# How does a helical minibinder fit a DNA glycosylase?

The starting design is a 65-residue minibinder with three helices, the third lying across its target, a putative 3-methyladenine DNA glycosylase from Puniceicoccales.

Target sequence: MAKVLNRSYFSGDTSSLARDLLGTSLCRRLPSGKILRSRITETEAYDGFEDRASHAHRGPTPRNVVMFGSAGHSYIYLCYGVHWLLNIVTREKGYPAAILIRSVEPVNGPGRLTRHFHLNGSDNDRLLCRANGLWVEDDGYRPEAAMVRATPRIGVNYAGPEWSAMPWRFVWEME

Starting design: SERERRERDLRIVQQALRELKEDGFAEQLLQLGIRPEDFTDHDRQMEIGLARDTIADIEEELAEM

Co-folded model of the target and the binder:
Amino acid sequence: MAKVLNRSYFSGDTSSLARDLLGTSLCRRLPSGKILRSRITETEAYDGFEDRASHAHRGPTPRNVVMFGSAGHSYIYLCYGVHWLLNIVTREKGYPAAILIRSVEPVNGPGRLTRHFHLNGSDNDRLLCRANGLWVEDDGYRPEAAMVRATPRIGVNYAGPEWSAMPWRFVWEME
Amino acid sequence: SERERRERDLRIVQQALRELKEDGFAEQLLQLGIRPEDFTDHDRQMEIGLARDTIADIEEELAEM
């Protein structure tokens, strides 16, 4: 029986949750009432002021202020006017942390998946729940440990040797 | 067409990347409320990474159309 992951779930440790989300389902209700469901296959964790790869490393900006908010809220921002990226806020209010959703089955790529789910800026800073039309379901399925790879995050070489090497990108290898 | 739209998007991000690398700032960032006077080299390198990742995503999408 599937359950909706709630604020308490997302208040936990960001990197642990980023891994745990693999195999859970990202769900979206469209205006028609149709519900899209896709299993999450790739995530990245960004955790705290000390994470030199995080948008929040130098403090809040208009783009990243949602990262400092309540756990279990969407954090959606626009990249160069061309596509949206979906994150889920973690940890306690005032501590900037989030999980970037990079892929779902069968839609690879963070910009592609937000288009697939019809997400945009109007969906930013919303509690993930059925009433708001964007939520995560857990039916108990998790990929086999051997099918999960932890790697450095994509594109973070600027973060220095320690933070660029953090294995905070989690990929479910479904082959 | 959607392909034409994504090709234009690709050119937009490629231009932003060139500006970040050559001029130290991209005009598109002004639209996000980012001020040049507050923009450090760390911020610049972060934006270069984001632009490159965005370009790769769009290129992969175009290759599958």
């Amino acid at each position: 029986m599937a359950k909706v992951l709630n604020r308490s779930y997302f208040s936990g440790d960001t990197s642990s949750l980023a891994r745990d989300l693999l195999g859970t389902s990202l769900c979206r209700r469209l205006p028609s009432g149709k519900i899209l469901r896709s299993r999450i296959t790739e995530t990245e964790a960004y955790d705290g002021f000390e994470d030199r790869a995080s948008h929040a490393h130098r403090g809040p900006t208009p783009r990243n202020v949602v990262m400092f908010g309540s756990a279990g809220h969407s954090y959606i921002y626009l990249c160069y006017g061309v596509h949206w990226l979906l994150n889920i806020v973690t940890r306690e209010k005032g501590y900037p942390a989030a999980i970037l959703i990079r892929s779902v089955e069968p839609v690879n790529g963070p910009g592609r998946l937000t288009r697939h789910f019809h997400l945009n800026g109007s969906d930013n800073d919303r509690l993930l729940c059925r009433a708001n039309g964007l939520w995560v379901e857990d039916d108990g399925y998790r990929p086999e440990a051997a099918m999960v790879r932890a790697t450095p995050r994509i594109g973070v070489n600027y973060a220095g040797p320690e933070w660029s090497a953090m294995p905070w990108r989690f990929v479910w290898e479904m082959e | 067409s959607e392909r034409e739209r994504r090709e234009r998007d690709l050119r937009i991000v490629q231009q932003a990347l060139r500006e970040l690398k050559e001029d130290g700032f991209a005009e598109q960032l002004l639209q996000l409320g980012i001020r040049p006077e507050d923009f450090t080299d760390h911020d610049r390198q972060m934006e270069i990474g984001l632009a490159r990742d965005t370009i790769a995503d769009i290129e992969e999408e175009l290759a599958e159309m």

The binder's first and third helices gather nonpolar side chains around the target's Cys79, Tyr80 and Val82. Along the third helix, acidic residues also pair with the target's Arg58, Arg63, Arg102, Arg112 and Arg115. All structures and binding effects here are computed predictions, not laboratory observations.

## 1. What happens with D9N, G49R and I58L?

The binder's Asp9 rests on target Val82, while its Gly49 and Ile58 only graze target Gly155 and Val82, respectively. The combination is predicted to be severely damaging and is dropped. No reliable bound arrangement emerges, so contacts cannot show which change is responsible.

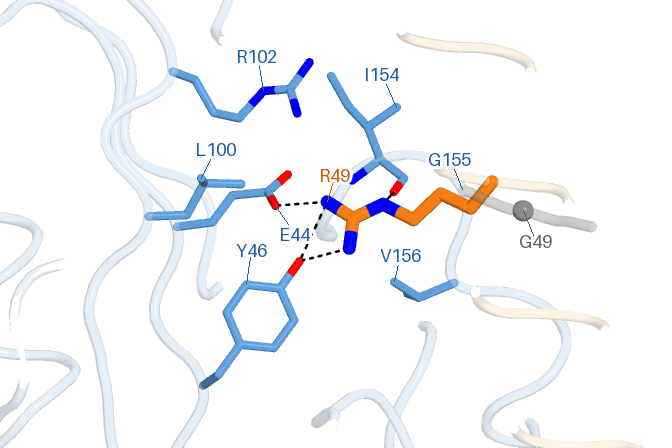
G49R is shown with the old side chain in gray, the new one in orange and target residues, including Glu44, Arg102 and Gly155, in blue. Dashes in these pictures mark polar contacts in a single prediction; the text counts only contacts that most of the models share.

## 2. What does T54I do?

Thr54, in the binder's third helix, lies against target His83. Isoleucine is predicted to stabilize the complex, making this the best design so far. It keeps that contact and reaches target Cys79, although binder Asp57 leaves target Pro110. Exchanging a hydroxyl for hydrocarbon probably suits this largely nonpolar patch.

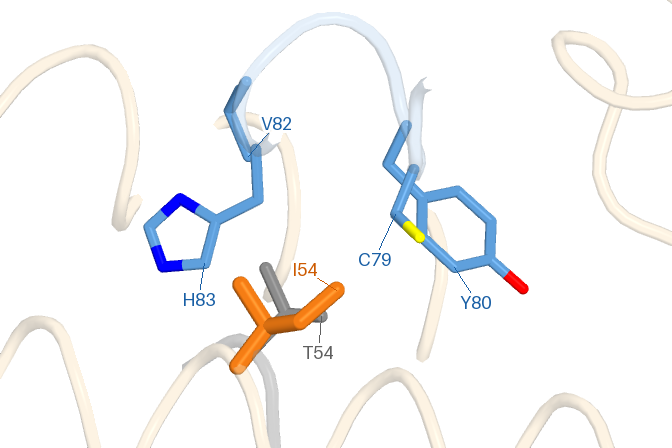
T54I is shown beside target Cys79, Tyr80, Val82 and His83.

## 3. How does L50F fare?

The binder's Leu50 nestles against target Cys79 and Tyr80. Phenylalanine is predicted to be damaging, so leucine stays. The ring gives up both partners and meets target His55 instead, which suggests that it is too large or rigid to sit where leucine does.

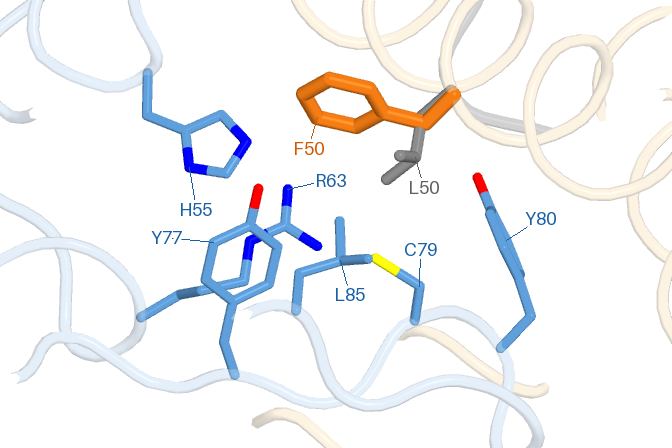
L50F appears among target residues including His55, Cys79 and Tyr80.

## 4. What follows from D38Q, E47W and E64Q?

The binder's Asp38 skims target Arg58. Its Glu47 forms a salt bridge with target Arg63 and a hydrogen bond with Tyr80, and its Glu64 pairs with target Arg112. These changes are predicted to destabilize the complex greatly, and none is kept.

Tryptophan still touches both of its predecessor's partners, but the two salt bridges vanish. Target Tyr80 gains binder Leu20 and loses binder Leu50, while the glutamines make little contact. Lost charge pairing and added bulk are plausible causes.

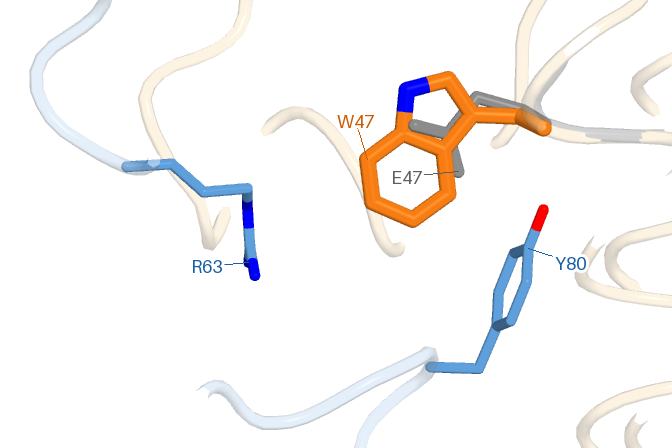
E47W is drawn with target Arg63 and Tyr80.

## 5. What is the effect of L32M, D53A and E64Q?

Binder Leu32 leans on target Arg63, binder Asp53 pairs with target Arg102 and touches Ile154, and binder Glu64 pairs with target Arg112. The set is predicted to be damaging and is left behind. All three replacements hardly reach the target, though binder Phe25 now meets target Tyr80. The two missing salt bridges may account for the setback.

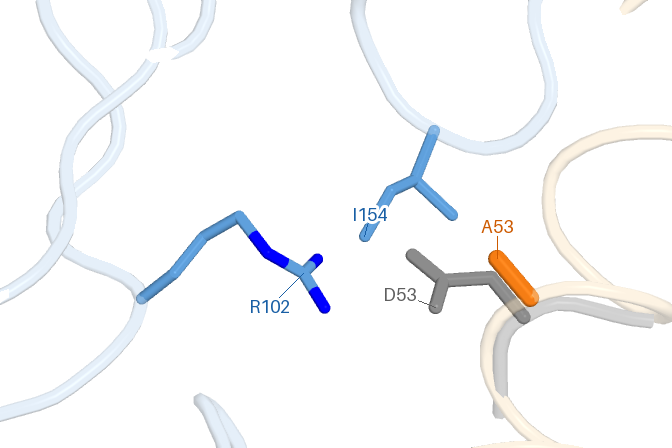
D53A is shown near target Arg102 and Ile154.

## 6. How do D9Q, A16V and I54V affect the complex?

The binder's Asp9 touches target Val82, its Ala16 touches target Tyr80, and its Ile54 spans target Cys79 and His83. The changes are predicted to be tolerated, with no clear gain, so the T54I design remains the best so far.

Gln9 and Val16 of the binder keep the same partners, while its Val54 retains only target His83. Nonpolar character at position 54 may therefore matter more than reaching the cysteine, although the other changes could mask a cost.

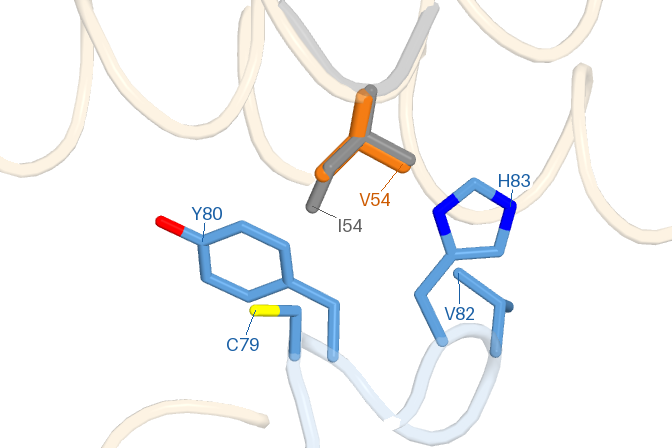
I54V appears with target Cys79, Tyr80, Val82 and His83.

## 7. What does E61R do?

The binder's Glu61 lies along target Arg112 and forms a salt bridge with target Arg115. Reversing its charge is predicted to be highly damaging, and glutamate stays. The binder no longer has a dependable placement, probably because an attraction becomes a repulsion between arginines.

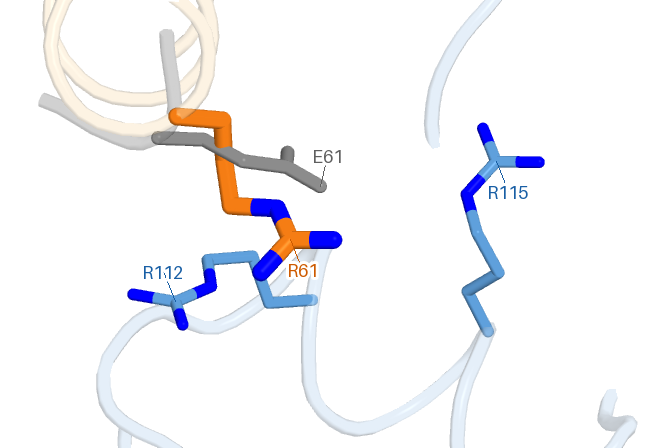
E61R is shown with target Arg112 and Arg115.

## 8. What comes of R6Q, D9N and G49R?

Binder Arg6 sits against the similarly charged target Arg115, binder Asp9 rests on target Val82, and binder Gly49 grazes target Gly155. Together the changes are predicted to destabilize the complex sharply, and they are discarded.

Yet the new arginine pairs with target Glu44, hydrogen-bonds to the target's Tyr46 and Ile154 backbone, and touches its Gly155 and Tyr158. Binder Glu2 and Asp57 also gain target Arg115 and Arg112, respectively. The cost may come from bringing positive charge close to target Arg102, with binder Asp53 losing target Ile154. Since D9N accompanies G49R both here and in design 1, neither can be singled out.

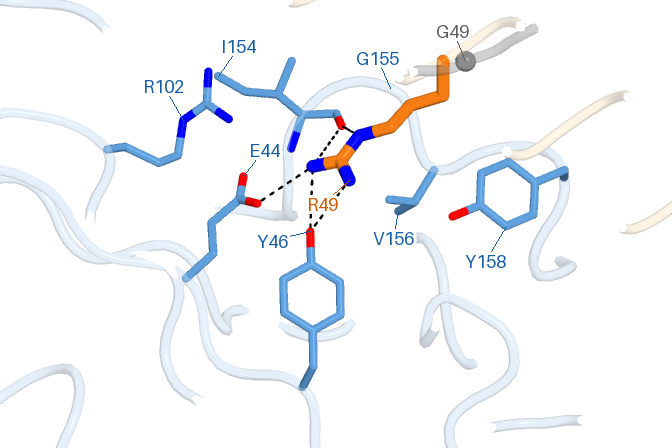
G49R is drawn among target residues including Glu44, Tyr46, Arg102 and Ile154.

## 9. What happens with L32F, E61L and E64A?

The binder's Leu32 touches target Arg63, while its Glu61 and Glu64 pair with target Arg115 and Arg112, respectively. This design is predicted to be severely damaging and is not adopted. No trustworthy bound structure results. Removing both acids from the helix end is a likely cause, though the larger ring at position 32 could contribute.

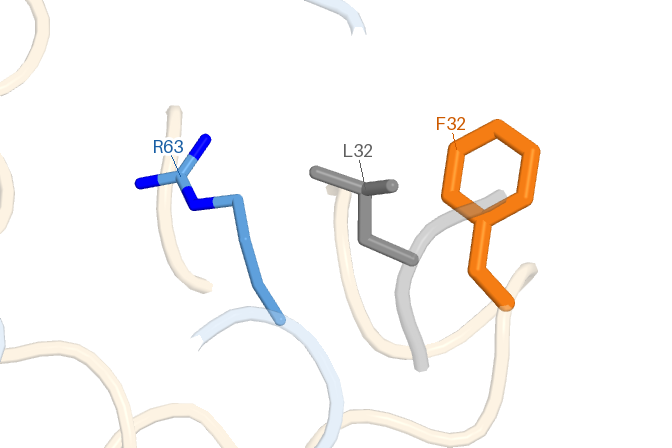
L32F is shown near target Arg63, with the variant overlaid on the earlier design's pose.

## 10. What does E64Q do alone?

Near the binder's C-terminus, Glu64 forms a salt bridge with target Arg112. Glutamine is predicted to destabilize the complex, so the acid is retained. The amide still hydrogen-bonds to that arginine. Because the two side chains are similar in size, the charge itself appears to be what helps.

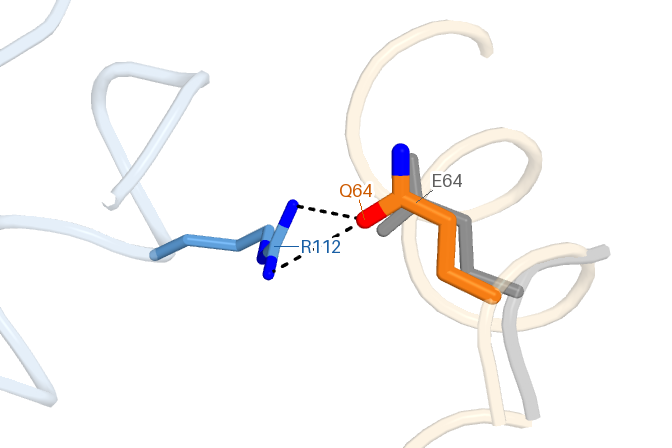
E64Q appears beside target Arg112.

## 11. How does L50Y fare?

Binder Leu50 sits against target Cys79 and Tyr80. Tyrosine is predicted to be very damaging and is set aside. It touches and hydrogen-bonds to target His55 but abandons leucine's partners. As with phenylalanine, the ring seems a poor fit, and a new hydrogen bond apparently cannot replace the lost packing.

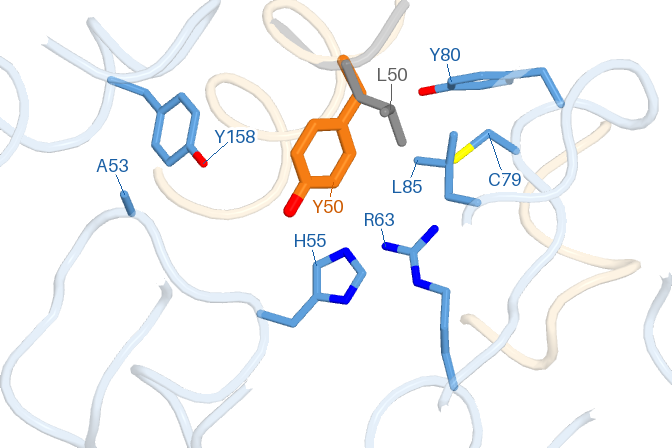
L50Y is shown among target residues including His55, Cys79 and Tyr80.

## 12. What is the effect of M46N?

The binder's Met46 lies against target His55 and Tyr158. Asparagine is predicted to destabilize the complex substantially, so methionine stays. The new residue touches and hydrogen-bonds to the tyrosine but loses the histidine, and binder Leu32 parts from target Arg63. A short polar group probably cannot fill the space by these rings as flexible methionine does.

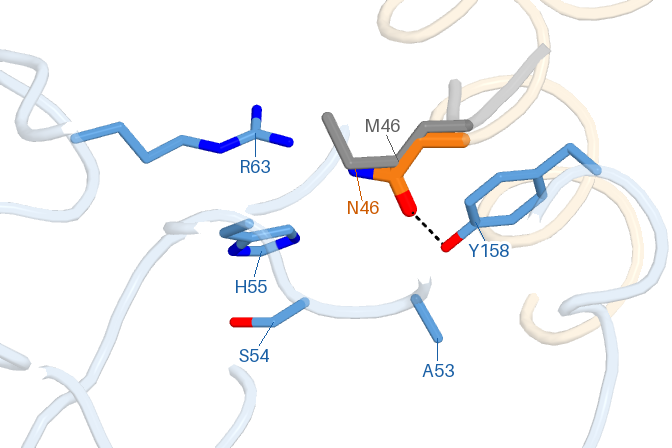
M46N is drawn with target residues including His55, Arg63 and Tyr158.

## 13. What does L32A do?

Leu32, in the binder's second helix, leans on target Arg63. Alanine is predicted to be advantageous and joins T54I in the best design so far. It makes no lasting contact with the target, so contacts do not explain the gain. One possibility is that it leaves the arginine more room to pair with binder Glu47.

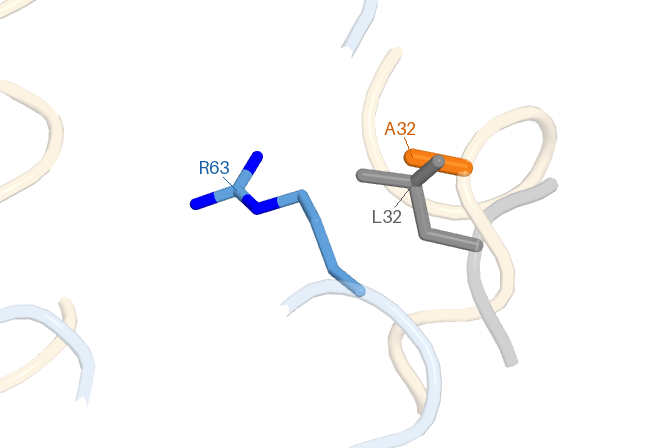
L32A is shown near target Arg63.

## 14. What follows from T40A, H42R and I54A?

Binder Thr40 touches target Arg58. Binder His42 hydrogen-bonds to the target's Arg52 backbone and lies against its Arg52, Arg58 and Tyr158, while binder Ile54 now covers target Cys79, Tyr80 and His83. The trio is predicted to be highly damaging and is dropped.

The binder's position becomes uncertain. Placing arginine among arginines and shrinking a nonpolar contact could both hurt, but their effects cannot be separated.

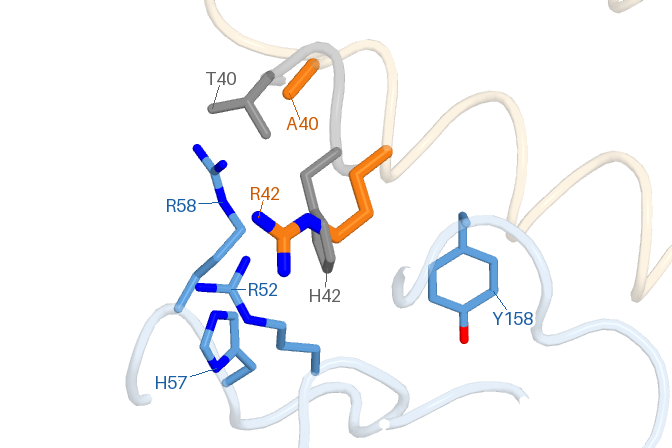
H42R and T40A appear with target Arg52, His57, Arg58 and Tyr158.

## 15. How does Q28E fare?

The binder's Gln28 rests against target Tyr80. Glutamate is predicted to be essentially neutral, leaving the best design so far unchanged. It touches the same ring, suggesting that this contact depends little on charge.

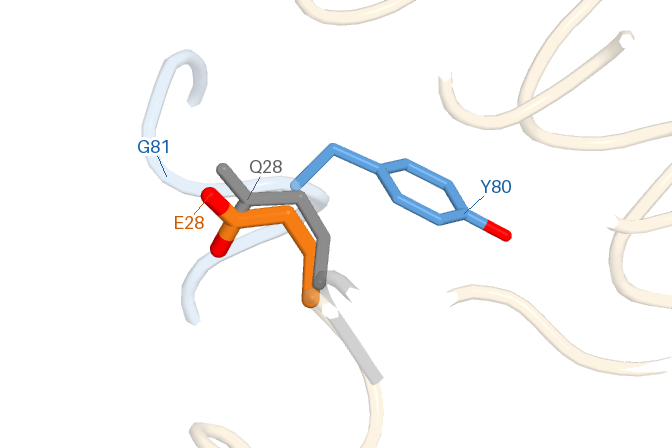
Q28E is shown beside target Tyr80 and Gly81.

## 16. What comes of R6K, E47D and L50H?

Binder Arg6 lies against target Arg115, binder Glu47 bonds with target Arg63 and Tyr80, and binder Leu50 contacts target Cys79 and Tyr80. The changes are predicted to destabilize the complex greatly and are not kept. No convincing bound arrangement remains. Aspartate may be too short for glutamate's bonds, and histidine may fit poorly, as the other rings at position 50 seem to.

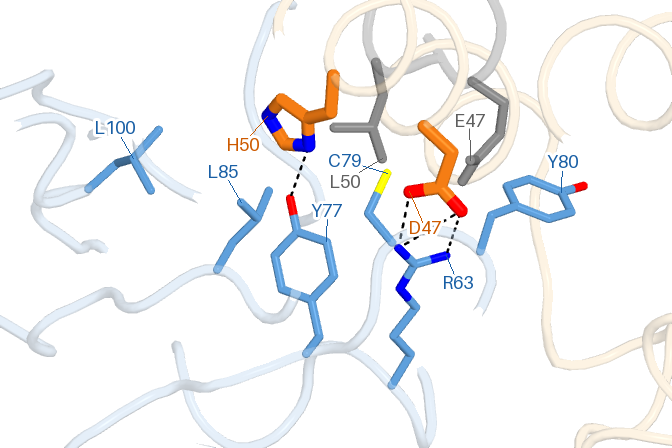
E47D and L50H are drawn with target residues including Arg63, Cys79 and Tyr80.

## 17. What happens with E47I, L50M and A51V?

The binder's Glu47, Leu50 and Ala51 all meet target Tyr80, with the first also engaging target Arg63 and the second target Cys79. Replacing them is predicted to be severely damaging, so all three stay. The complex cannot be modelled reliably. Lost polar bonds and crowding around the tyrosine are both plausible reasons.

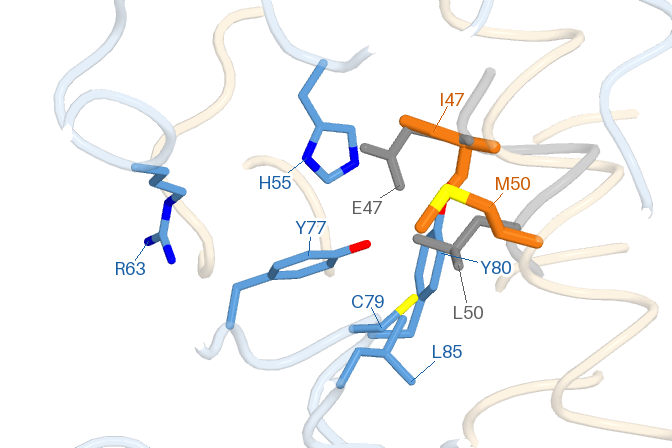
L50M and E47I appear among target residues including Arg63, Cys79 and Tyr80.

## 18. What is the effect of Q28E, F39M and D57E?

Binder Gln28 touches target Tyr80, and binder Phe39, in a loop, has no persistent target contact. Binder Asp57 now meets the target's His83 and Gly109 and hydrogen-bonds to its Gly111 backbone. The combination is predicted to be advantageous and becomes the best design so far.

Binder Glu57 keeps those contacts, adds target Pro110 and Arg112, and hydrogen-bonds to the latter's backbone. Binder Glu28 stays on target Tyr80, joined by binder Leu20, while the methionine remains off the interface. Since Q28E alone is neutral, the longer reach at position 57 is a likely explanation, but F39M or a joint effect cannot be excluded.

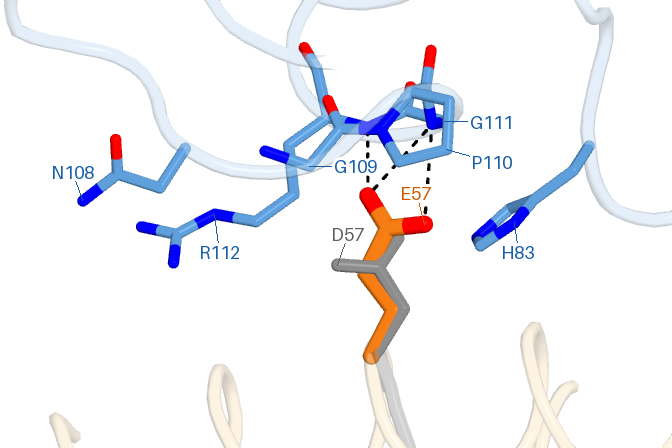
D57E is shown with target His83 and the target loop from Asn108 to Arg112.

## Which design comes out best?

Design 18 is the best overall. It carries Q28E, L32A, F39M, T54I and D57E, which together are predicted to stabilize the complex greatly relative to the start.

Final design: SERERRERDLRIVQQALRELKEDGFAEELLQAGIRPEDMTDHDRQMEIGLARDIIAEIEEELAEM

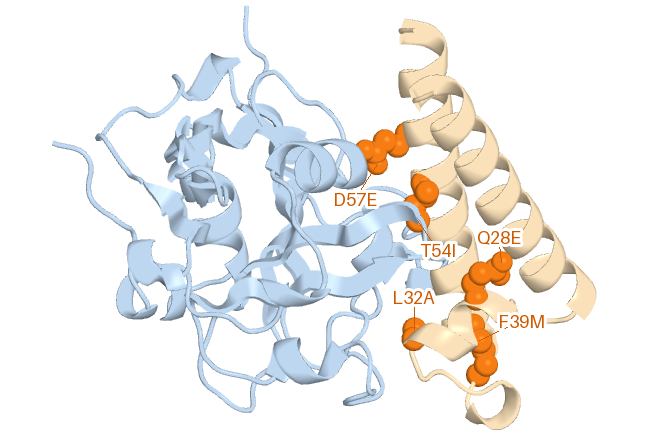
The whole final complex is shown with the target in pale blue, the binder in pale orange and the side chains that differ from the start as orange spheres.

## What does this target want from a binder?

The predictions favor a snug nonpolar surface around the target's Cys79, Tyr80 and His83, with leucine at binder position 50 and a branched hydrophobic residue at 54, either isoleucine or possibly valine. They also favor methionine at binder position 46, against target His55 and Tyr158, and a small alanine at binder position 32.

Around that core, they favor acids facing the target's arginines. Single changes support binder Glu61 and Glu64, while the case for its Glu47 and Asp53 rests on combined changes. So does the case for binder Glu57, which reaches the backbone of target Gly111 and Arg112.

They disfavor aromatic rings at binder position 50, a short polar residue at 46, and removing or reversing the negative charges at the end of the third helix. Arginine at binder position 42 or 49 is suspect, though never tried alone. Extra contacts are not enough in themselves: a new hydrogen bond that comes at the expense of close packing or a salt bridge is predicted to weaken binding here.